# Tuning a helical minibinder against a DUF4411 protein

The target is a DUF4411 domain-containing protein from the Microgenomates group, and the binder is a 64-residue minibinder.

Target sequence: MVNKYIIDANILIDFNDYLPMDIYETQWKMIGDNIENGKIILCEAVFNEIKKSVELKEWLSDFKSLVIPCYENNILVEAKVIVNEYPKLIEVNNPGEQSDPYVIALAKLKGFTVLTNEKYSEGGKKIKIPFICKKLSIKCINTHEFYRIENWKF

Starting binder: DKRFEAEFILDAQAIKRKIEKLKYAKLKGMSEKEFYSKLRKILKEEGVKDIEKVIEKFIKEYLK

The predicted pose of the binder on its target:
């Protein structure tokens, strides 16, 4: 009935880079409030992918108990199905955690809308989240679409 | 094959994270018996062959 949105790691990283928390307090508070009330879903792989910013890690730590497990059961199986069909989603030489397959898998299995600022691309050497979402009939929106749907005004 | 590599990466990430959580539980007071029982379950569920050999190697490294 009420839409739930699963957020990718790059949105949080980009917000931290471009929206200083001391200047954009209202926006960061609204994001946090919606993680707390369950409207914005934070999965374990996204939580684990965020390593570089001490500030962002500290901010995320308040929500650790709300993080959704994703490395077991049918979620891992579905993530593997996705990367089998779209292997270019994975960067084989990347030593860090890669959360995108789990974000898409959870959205498919739980009916979440994917929240990402990745640009749609029909082809190329790297496959992006919006392309796969279209192929799997998963609703996928960016930040501005999310704000309009949820009536966030700043 | 890129498909095999991508699936392998996800499997490796899952095993790593399950073991790390178990190590934290051990540090927080989980008994040695419970730790190795749960470690065996993880390795079995992930399809690891020769589980007891892996655990034997882990015990030797952990107890040094």
């Amino acid at each position: 009935m009420v839409n739930k949105y699963i957020i990718d790691a790059n949105i949080l990283i980009d917000f931290n880079d471009y929206l200083p928390m001391d200047i954009y307090e209202t926006q960061w508070k609204m994001i946090g409030d919606n993680i707390e009330n369950g409207k914005i879903i934070l999965c374990e792989a996204v939580f684990n992918e965020i390593k570089k910013s001490v500030e962002l890690k500290e901010w995320l730590s308040d929500f650790k108990s709300l993080v959704i497990p994703c490395y077991e059961n049918n979620i891992l199986v579905e993530a593997k199905v996705i990367v089998n069909e779209y292997p270019k989603l994975i960067e084989v030489n990347n030593p860090g955690e890669q959360s995108d397959p789990y974000v898409i898998a959870l959205a498919k299995l739980k009916g979440f809308t994917v929240l990402t600022n990745e640009k749609y691309s029909e082809g190329g050497k790297k496959i992006k989240i919006p392309f796969i979402c279209k192929k799997l009939s998963i609703k996928c929106i960016n930040t501005h679409e999310f704000y309009r749907i949820e009536n966030w005004k700043f | 094959d890129k498909r095999f590599e991508a699936e392998f990466i996800l499997d490796a990430q899952a095993i790593k994270r399950k073991i790390e959580k178990l190590k934290y539980a051990k540090l927080k007071g989980m008994s040695e018996k419970e730790f190795y029982s749960k470690l065996r379950k993880i390795l079995k569920e992930e399809g690891v062959k020769d589980i007891e050999k892996v655990i034997e190697k882990f015990i030797k490294e952990y107890l040094k």

The site centres on a helical stretch of the target that presents Leu76, Ala79, Lys80, Val83, Asn84 and Pro87. Loops carrying Tyr71, Glu72, Ile90, Val92 and Glu97 flank it, with Pro101 and Tyr102 alongside. The starting binder lays its first helix across this mix of hydrophobic and charged side chains.

All structures and binding changes here are computed by a model, and none is measured. Every mutation is in the binder, and each variant is built on and compared with the incumbent, the best design so far.

## Alanine 6 to leucine

Leucine at position 6 is predicted to be damaging. The original alanine, on the first helix, nestles against the target's Val83, Pro87 and Ile90. Those neighbours suit a hydrophobic residue, but the variant cannot be placed reliably, suggesting that leucine needs more room than they offer.

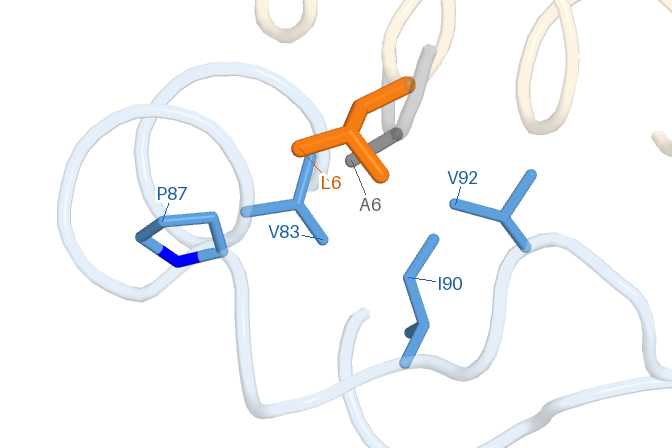
Alanine 6 to leucine, with the old side chain in gray, the new one in orange and target Val83, Pro87, Ile90 and Val92 in blue. Each close-up shows one of several predicted models, with close polar atoms joined by dashes; the discussion ignores those that don't recur across predictions.

## Alanine 6 to phenylalanine, lysine 18 to glutamate, glutamate 46 to methionine

Predicted affinity decreases, and the binding arrangement becomes uncertain. Phenylalanine brings still more bulk to position 6, while Glu18 puts a negative charge where lysine met the target's Glu72. Glu46, on the second helix, only grazed target Leu76. Crowding and repulsion are both plausible, but cannot be separated.

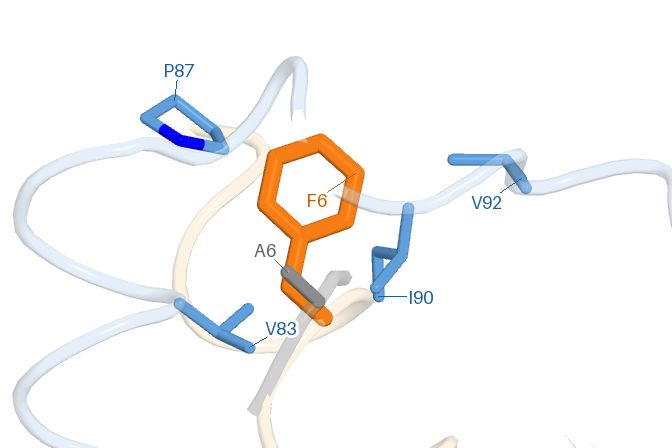
Alanine 6 to phenylalanine beside target Val83, Pro87, Ile90 and Val92.

## Isoleucine 9 to leucine, alanine 14 to leucine

This pair is predicted to bind more weakly. In the incumbent, Ile9 rests on the target's Ile90 and Val92, and Ala14 on its Tyr71 and Leu76. Both positions stay hydrophobic, so shape may be the issue, though there is no dependable model to inspect.

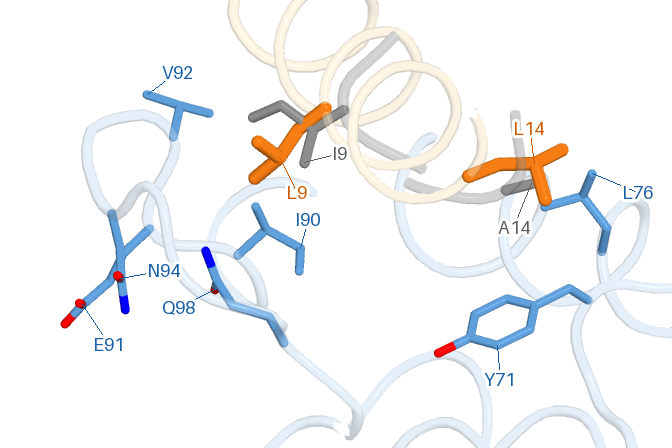
Isoleucine 9 and alanine 14 to leucine, with target Tyr71, Leu76, Ile90 and Val92.

## Leucine 10 to glutamate, aspartate 11 to methionine

The modelled interface deteriorates, leaving no clear docking position. Leu10 normally sits among the target's Ala79, Lys80, Val83, Ile90, Pro101 and Tyr102, a largely nonpolar pocket where burying a charge should be costly. Methionine also cannot reproduce Asp11's salt bridge to target Lys80.

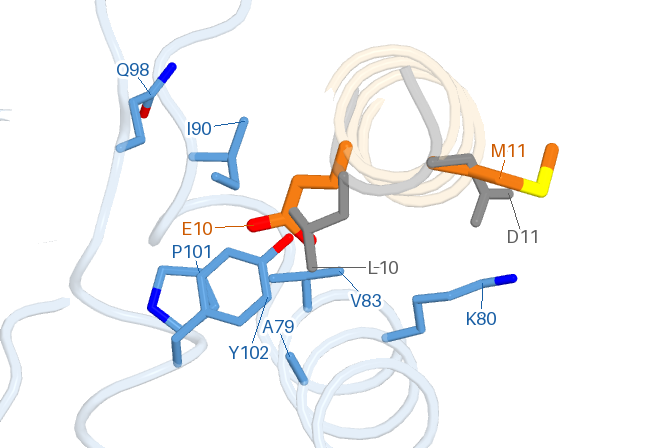
Leucine 10 to glutamate and aspartate 11 to methionine, laid onto the earlier pose near target Lys80, Val83, Ile90 and Tyr102.

## Alanine 6 to lysine, leucine 10 to phenylalanine, arginine 17 to tyrosine

Together these give a predicted loss, with the binder's placement unresolved. Lys6 brings length and charge to a snug hydrophobic spot, and Phe10 asks leucine's pocket to accept a rigid ring. Tyr17 gives up arginine's salt bridge to target Glu97. Any of them could contribute.

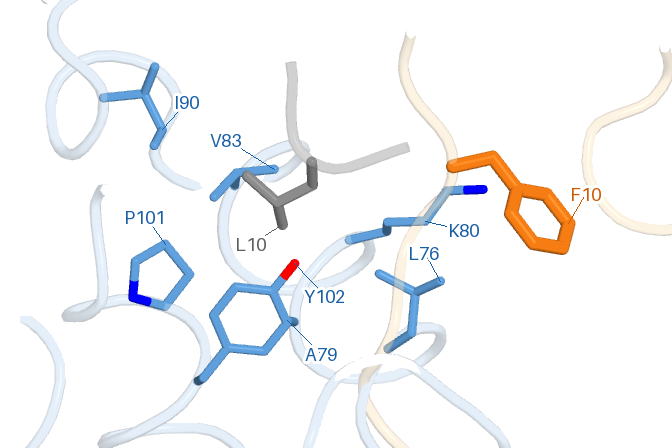
Leucine 10 to phenylalanine, laid onto the earlier pose among target Ala79, Val83, Ile90 and Tyr102.

## Alanine 14 to leucine

On its own, this mutation is predicted to weaken binding. Alanine fits against the target's Tyr71 and Leu76, whereas the leucine variant has no trustworthy pose. With the binder's other residues as they stand, the larger side chain may be hard to accommodate.

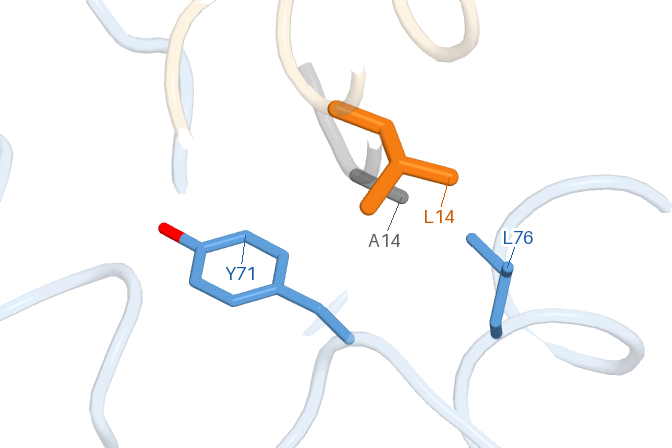
Alanine 14 to leucine next to target Tyr71 and Leu76.

## Glutamate 7 to alanine, alanine 14 to lysine

The combination is predicted to be damaging. Glu7 lies against the target's Lys80 and hydrogen-bonds to its Asn84, a bond alanine's side chain cannot make. Lys14 adds charge beside target Tyr71 and Leu76. The model settles on no arrangement, so the cause stays open.

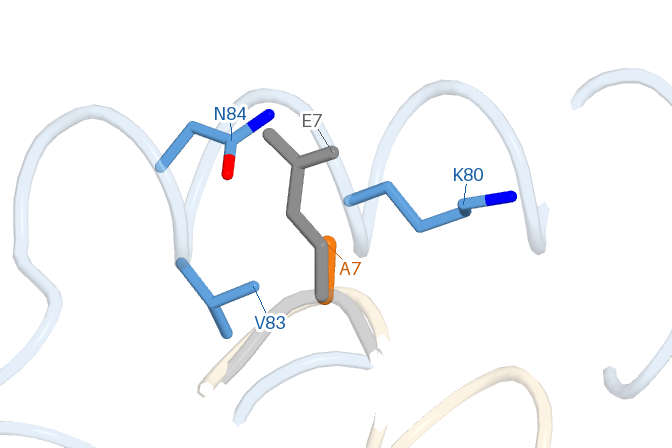
Glutamate 7 to alanine near target Lys80, Val83 and Asn84.

## Alanine 6 to valine

Predicted affinity decreases with valine, and the pose is again uncertain. Even this modest enlargement seems too much against the target's Val83, Pro87 and Ile90. Valine's branching near the backbone also suits a helix less well than alanine does.

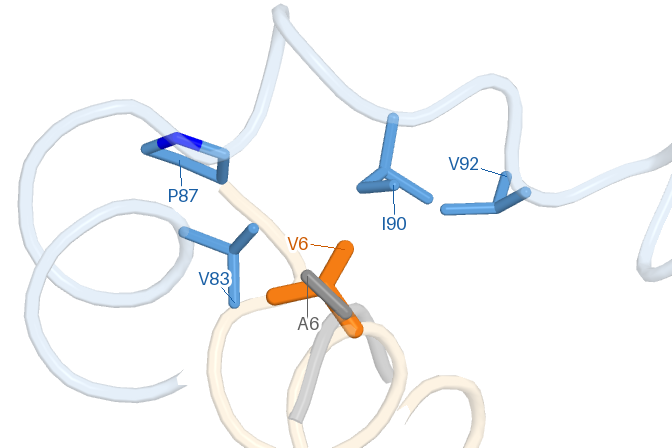
Alanine 6 to valine facing target Val83, Pro87, Ile90 and Val92.

## Arginine 17 to lysine, glutamate 46 to glutamine

This variant is predicted to bind more tightly and becomes the incumbent. Arg17 touched the target's Asn48 and Tyr71 and paired with Glu97, but also sat near the positive Lys51. Lys17 makes no lasting contact, while the neutral Gln46 now settles against target Leu76.

Relief of charge repulsion or better packing at position 46 could explain the gain, which comes despite losing the salt bridge from binder Lys21 to target Glu44.

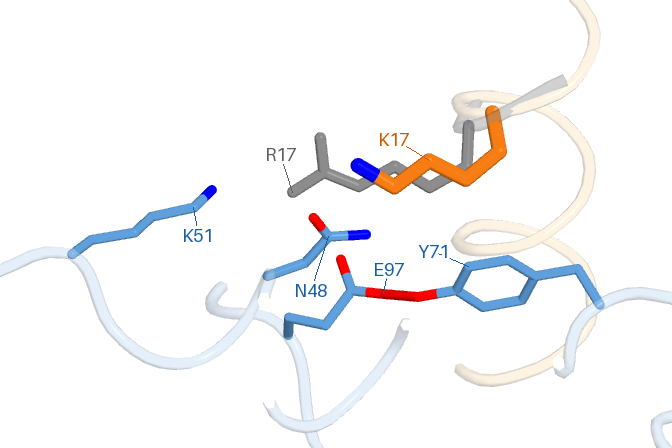
Arginine 17 to lysine with target Asn48, Lys51, Tyr71 and Glu97.

## Arginine 3 to glycine, glutamine 13 to asparagine

The result is a predicted loss, without a reliable complex. In the incumbent, Arg3 hydrogen-bonds to the backbone of target Asn84, and Gln13 leans on target Glu97. Glycine removes the arginine side chain and may loosen the helix, while asparagine shortens the reach of position 13.

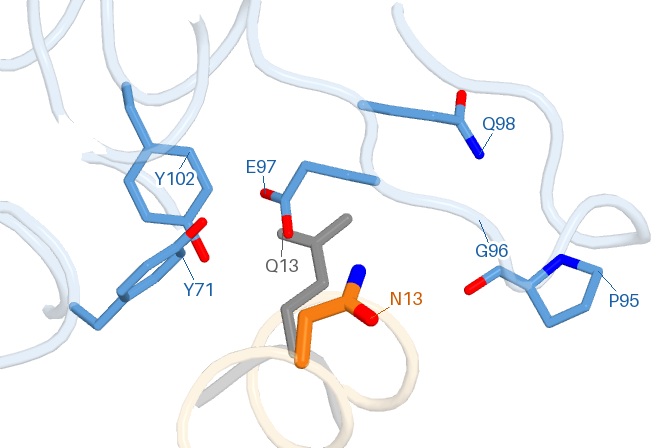
Glutamine 13 to asparagine near target Tyr71, Glu97, Gln98 and Tyr102.

## Glutamine 13 to histidine

Histidine here is predicted to bind more weakly. It replaces a flexible amide lying against target Glu97 with a stiffer ring, which may fit poorly in this incumbent. The variant's position is too uncertain for contacts to explain the result.

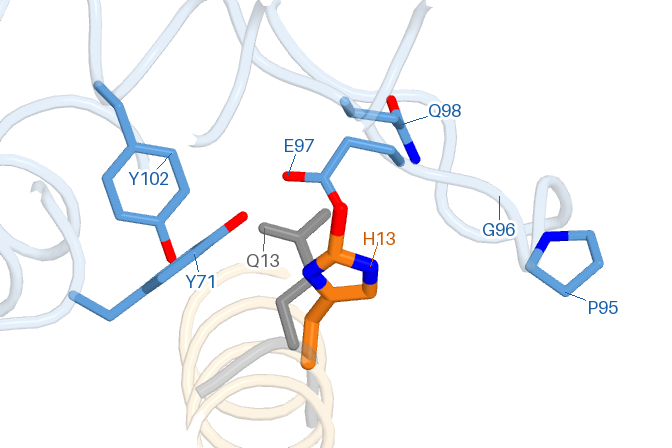
Glutamine 13 to histidine near target Tyr71, Glu97, Gln98 and Tyr102.

## Arginine 3 to glutamate, glutamate 7 to aspartate

Predicted affinity decreases sharply, and no convincing pose emerges. Both original residues hydrogen-bond to the target's Asn84. Glu3 cannot donate a bond to its backbone as arginine does, and Asp7 may be too short to reach, so the pair probably undermines this polar anchor.

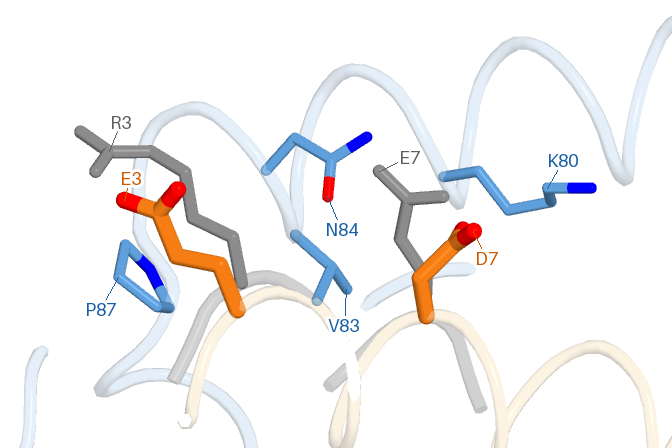
Arginine 3 to glutamate and glutamate 7 to aspartate around target Lys80, Asn84 and Pro87.

## Alanine 6 to valine, leucine 10 to glutamine

This is a large predicted loss, with the docking left in doubt. Valine was already unfavourable alone against target Val83, Pro87 and Ile90. Glutamine now adds a polar amide to the neighbouring Leu10 pocket, plausibly compounding the problem.

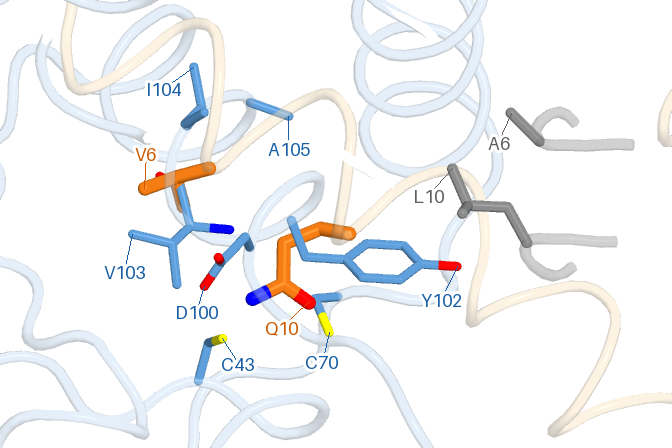
Leucine 10 to glutamine and alanine 6 to valine, laid onto the earlier pose, with target Asp100, Tyr102 and Val103.

## Alanine 6 to lysine, leucine 10 to valine, glutamine 46 to asparagine

The modelled interface deteriorates badly, and the binder has no well-defined position. Lys6 probably crowds its hydrophobic neighbours, while Val10 may underfill leucine's pocket. Asn46 shortens a side chain that touched target Leu76, but its own effect cannot be read from this combination.

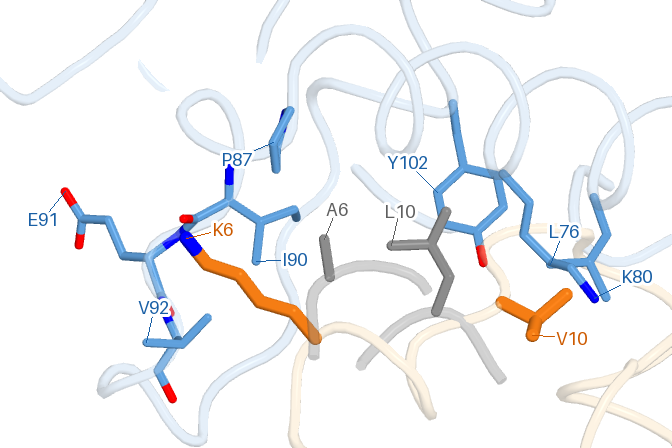
Leucine 10 to valine and alanine 6 to lysine, laid onto the earlier pose near target Lys80, Pro87, Ile90 and Tyr102.

## Alanine 14 to leucine

This time the mutation is predicted to be advantageous, and it is carried forward. Alanine lay against target Leu76, whereas leucine only brushes Tyr71, Glu72 and Leu76. Elsewhere, binder Gln13 gains packing against target Tyr71 and Tyr102 and a hydrogen bond to Tyr102. Binder Asp11 and Gln46 lose their packing on target Lys80 and Leu76, respectively.

The benefit may therefore come from reseating the helix. The same mutation was unfavourable before Lys17 and Gln46 arrived, so its predicted effect depends on its surroundings.

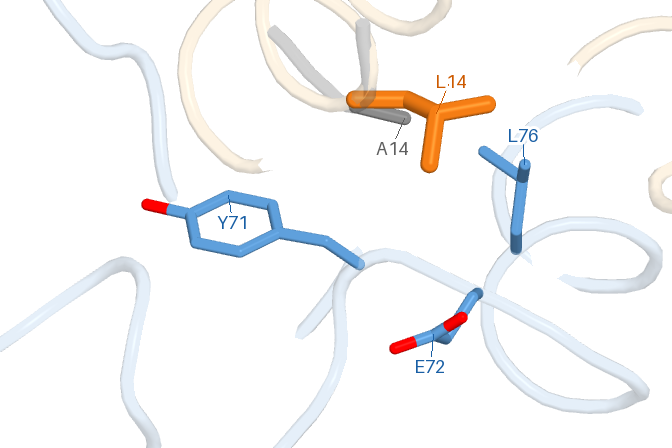
Alanine 14 to leucine beside target Tyr71, Glu72 and Leu76.

## Glutamine 13 to histidine, glutamine 46 to asparagine, glycine 47 to glutamate

The modelled interface improves, making this the new incumbent. His13 keeps glutamine's contacts with target Tyr71 and Tyr102, including the hydrogen bond to Tyr102, but lets go of Glu97 and Gln98. A polar ring is a reasonable partner for tyrosines. Asn46 retains packing on target Glu72 and a bond to the Asn73 backbone, though another bond to Asn73 goes. In the binder's loop, Glu47 reaches target Val77, where glycine merely skimmed Lys80.

Binder Leu14 now packs against target Leu76, Asp11 regains its packing on Lys80, and Lys17 pairs with Glu72. Binder Lys16 and Tyr62 release target Glu97 and Pro95. No single mutation can take the credit, particularly as histidine alone was unfavourable earlier.

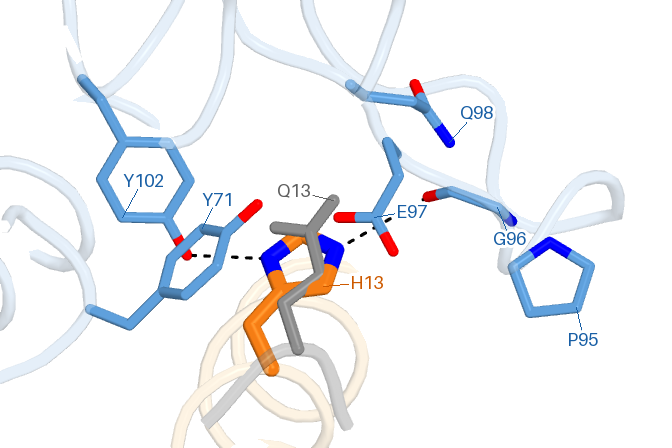
Glutamine 13 to histidine with target Tyr71, Glu97, Gln98 and Tyr102.

## Histidine 13 to glutamine, lysine 18 to valine, lysine 64 to glutamine

These mutations are predicted to be tolerated, with little net change, and the incumbent stays. Gln13 keeps target Tyr71 but loses Tyr102. Val18 forfeits the salt bridge to target Glu72, and binder Lys17 loses its own. Position 64 has no persistent contact either way. New packing of binder Leu10 and Asn46 against target Leu76 may compensate.

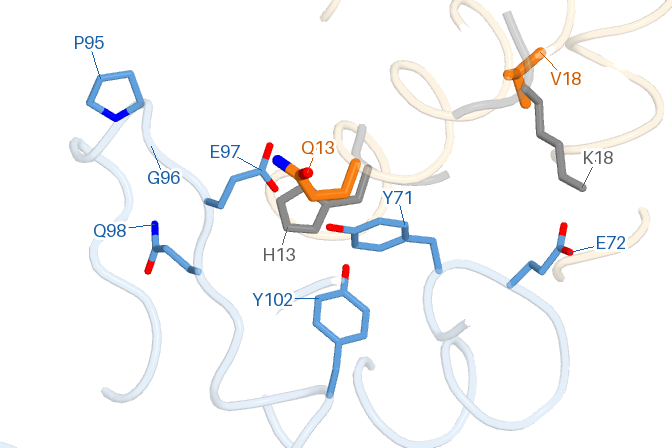
Histidine 13 to glutamine and lysine 18 to valine near target Tyr71, Glu72 and Tyr102.

## Lysine 2 to glutamate, glutamate 32 to aspartate

This variant is predicted to bind far more weakly. Lys2 only grazed the target's Pro87 and Val92, and Glu2 rests on Pro87. Position 32, on the second helix, has no stable target contact before or after. These local changes do not explain so large a drop.

Indirect effects may matter: binder Glu5 and Asp11 lose packing on target Val92 and Lys80, Lys18 loses its salt bridge to Glu72, and Lys16 approaches the like-charged target Lys51.

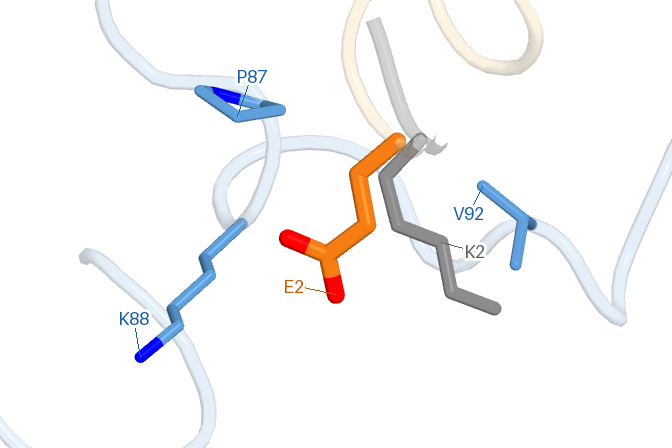
Lysine 2 to glutamate beside target Pro87, Lys88 and Val92.

## Alanine 6 to phenylalanine, histidine 13 to asparagine, leucine 14 to methionine

Predicted affinity falls steeply, and the complex cannot be modelled with confidence. Phe6 is a likely contributor, given how smaller replacements fared against target Val83, Pro87 and Ile90. However, Asn13 also removes the ring beside target Tyr71 and Tyr102, and Met14 reshapes the contact with Leu76.

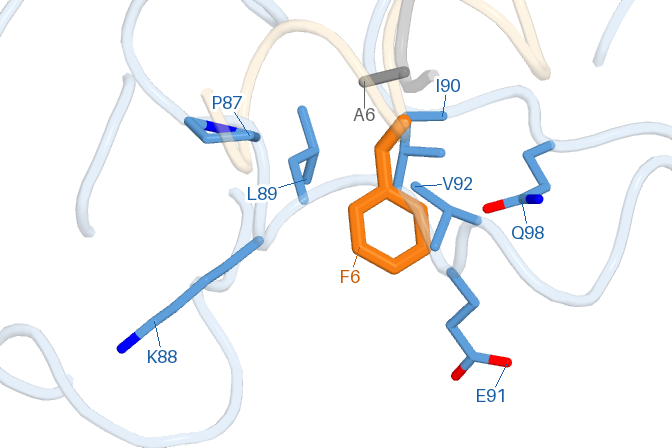
Alanine 6 to phenylalanine, laid onto the earlier pose near target Pro87, Ile90 and Val92.

## What this target wants from a binder

The best design carries His13, Leu14, Lys17, Asn46 and Glu47. It is predicted to bind far more tightly than the start, with a confidently modelled interface.

Final binder: DKRFEAEFILDAHLIKKKIEKLKYAKLKGMSEKEFYSKLRKILKENEVKDIEKVIEKFIKEYLK

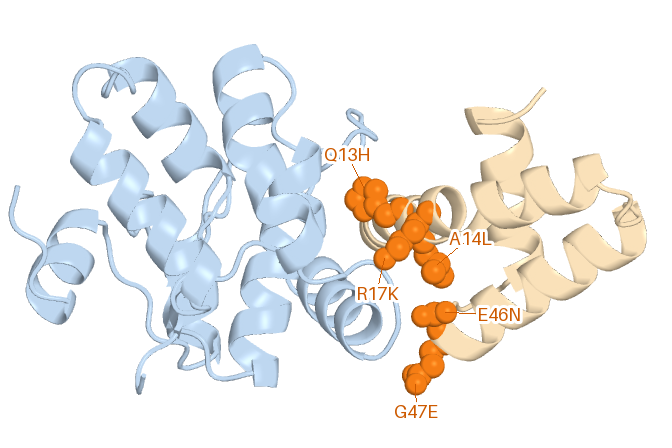
The whole final complex, with the target in pale blue, the binder in pale orange and side chains that differ from the start as orange spheres.

The predictions favour a hydrophobic stripe along the first helix: a small alanine at 6 against target Val83, Pro87 and Ile90, isoleucine at 9 against Ile90, and leucine at 10 in the pocket extending to Pro101 and Tyr102. Every variant that enlarges position 6 or replaces Leu10 fares worse, although Leu10 is never changed alone.

Around that stripe, they favour polar partners with enough reach: Arg3 and Glu7 for target Asn84, and Asp11 for Lys80. Further along, the preferred combination has His13 beside target Tyr71 and Tyr102, Leu14 on Leu76, and Lys17 and Lys18 facing the acidic Glu72, with Lys17 also reaching Glu44. Asn46 and Glu47 add contacts with target Asn73 and Val77. Positions 13 and 14 depend on context, and a variant with Gln13 and Val18 does about as well.

The predictions argue against bulk at 6, polar or reshaped side chains at 10, and weakening both links to target Asn84. They also discourage combining Glu2 with Asp32, however peripheral those positions look.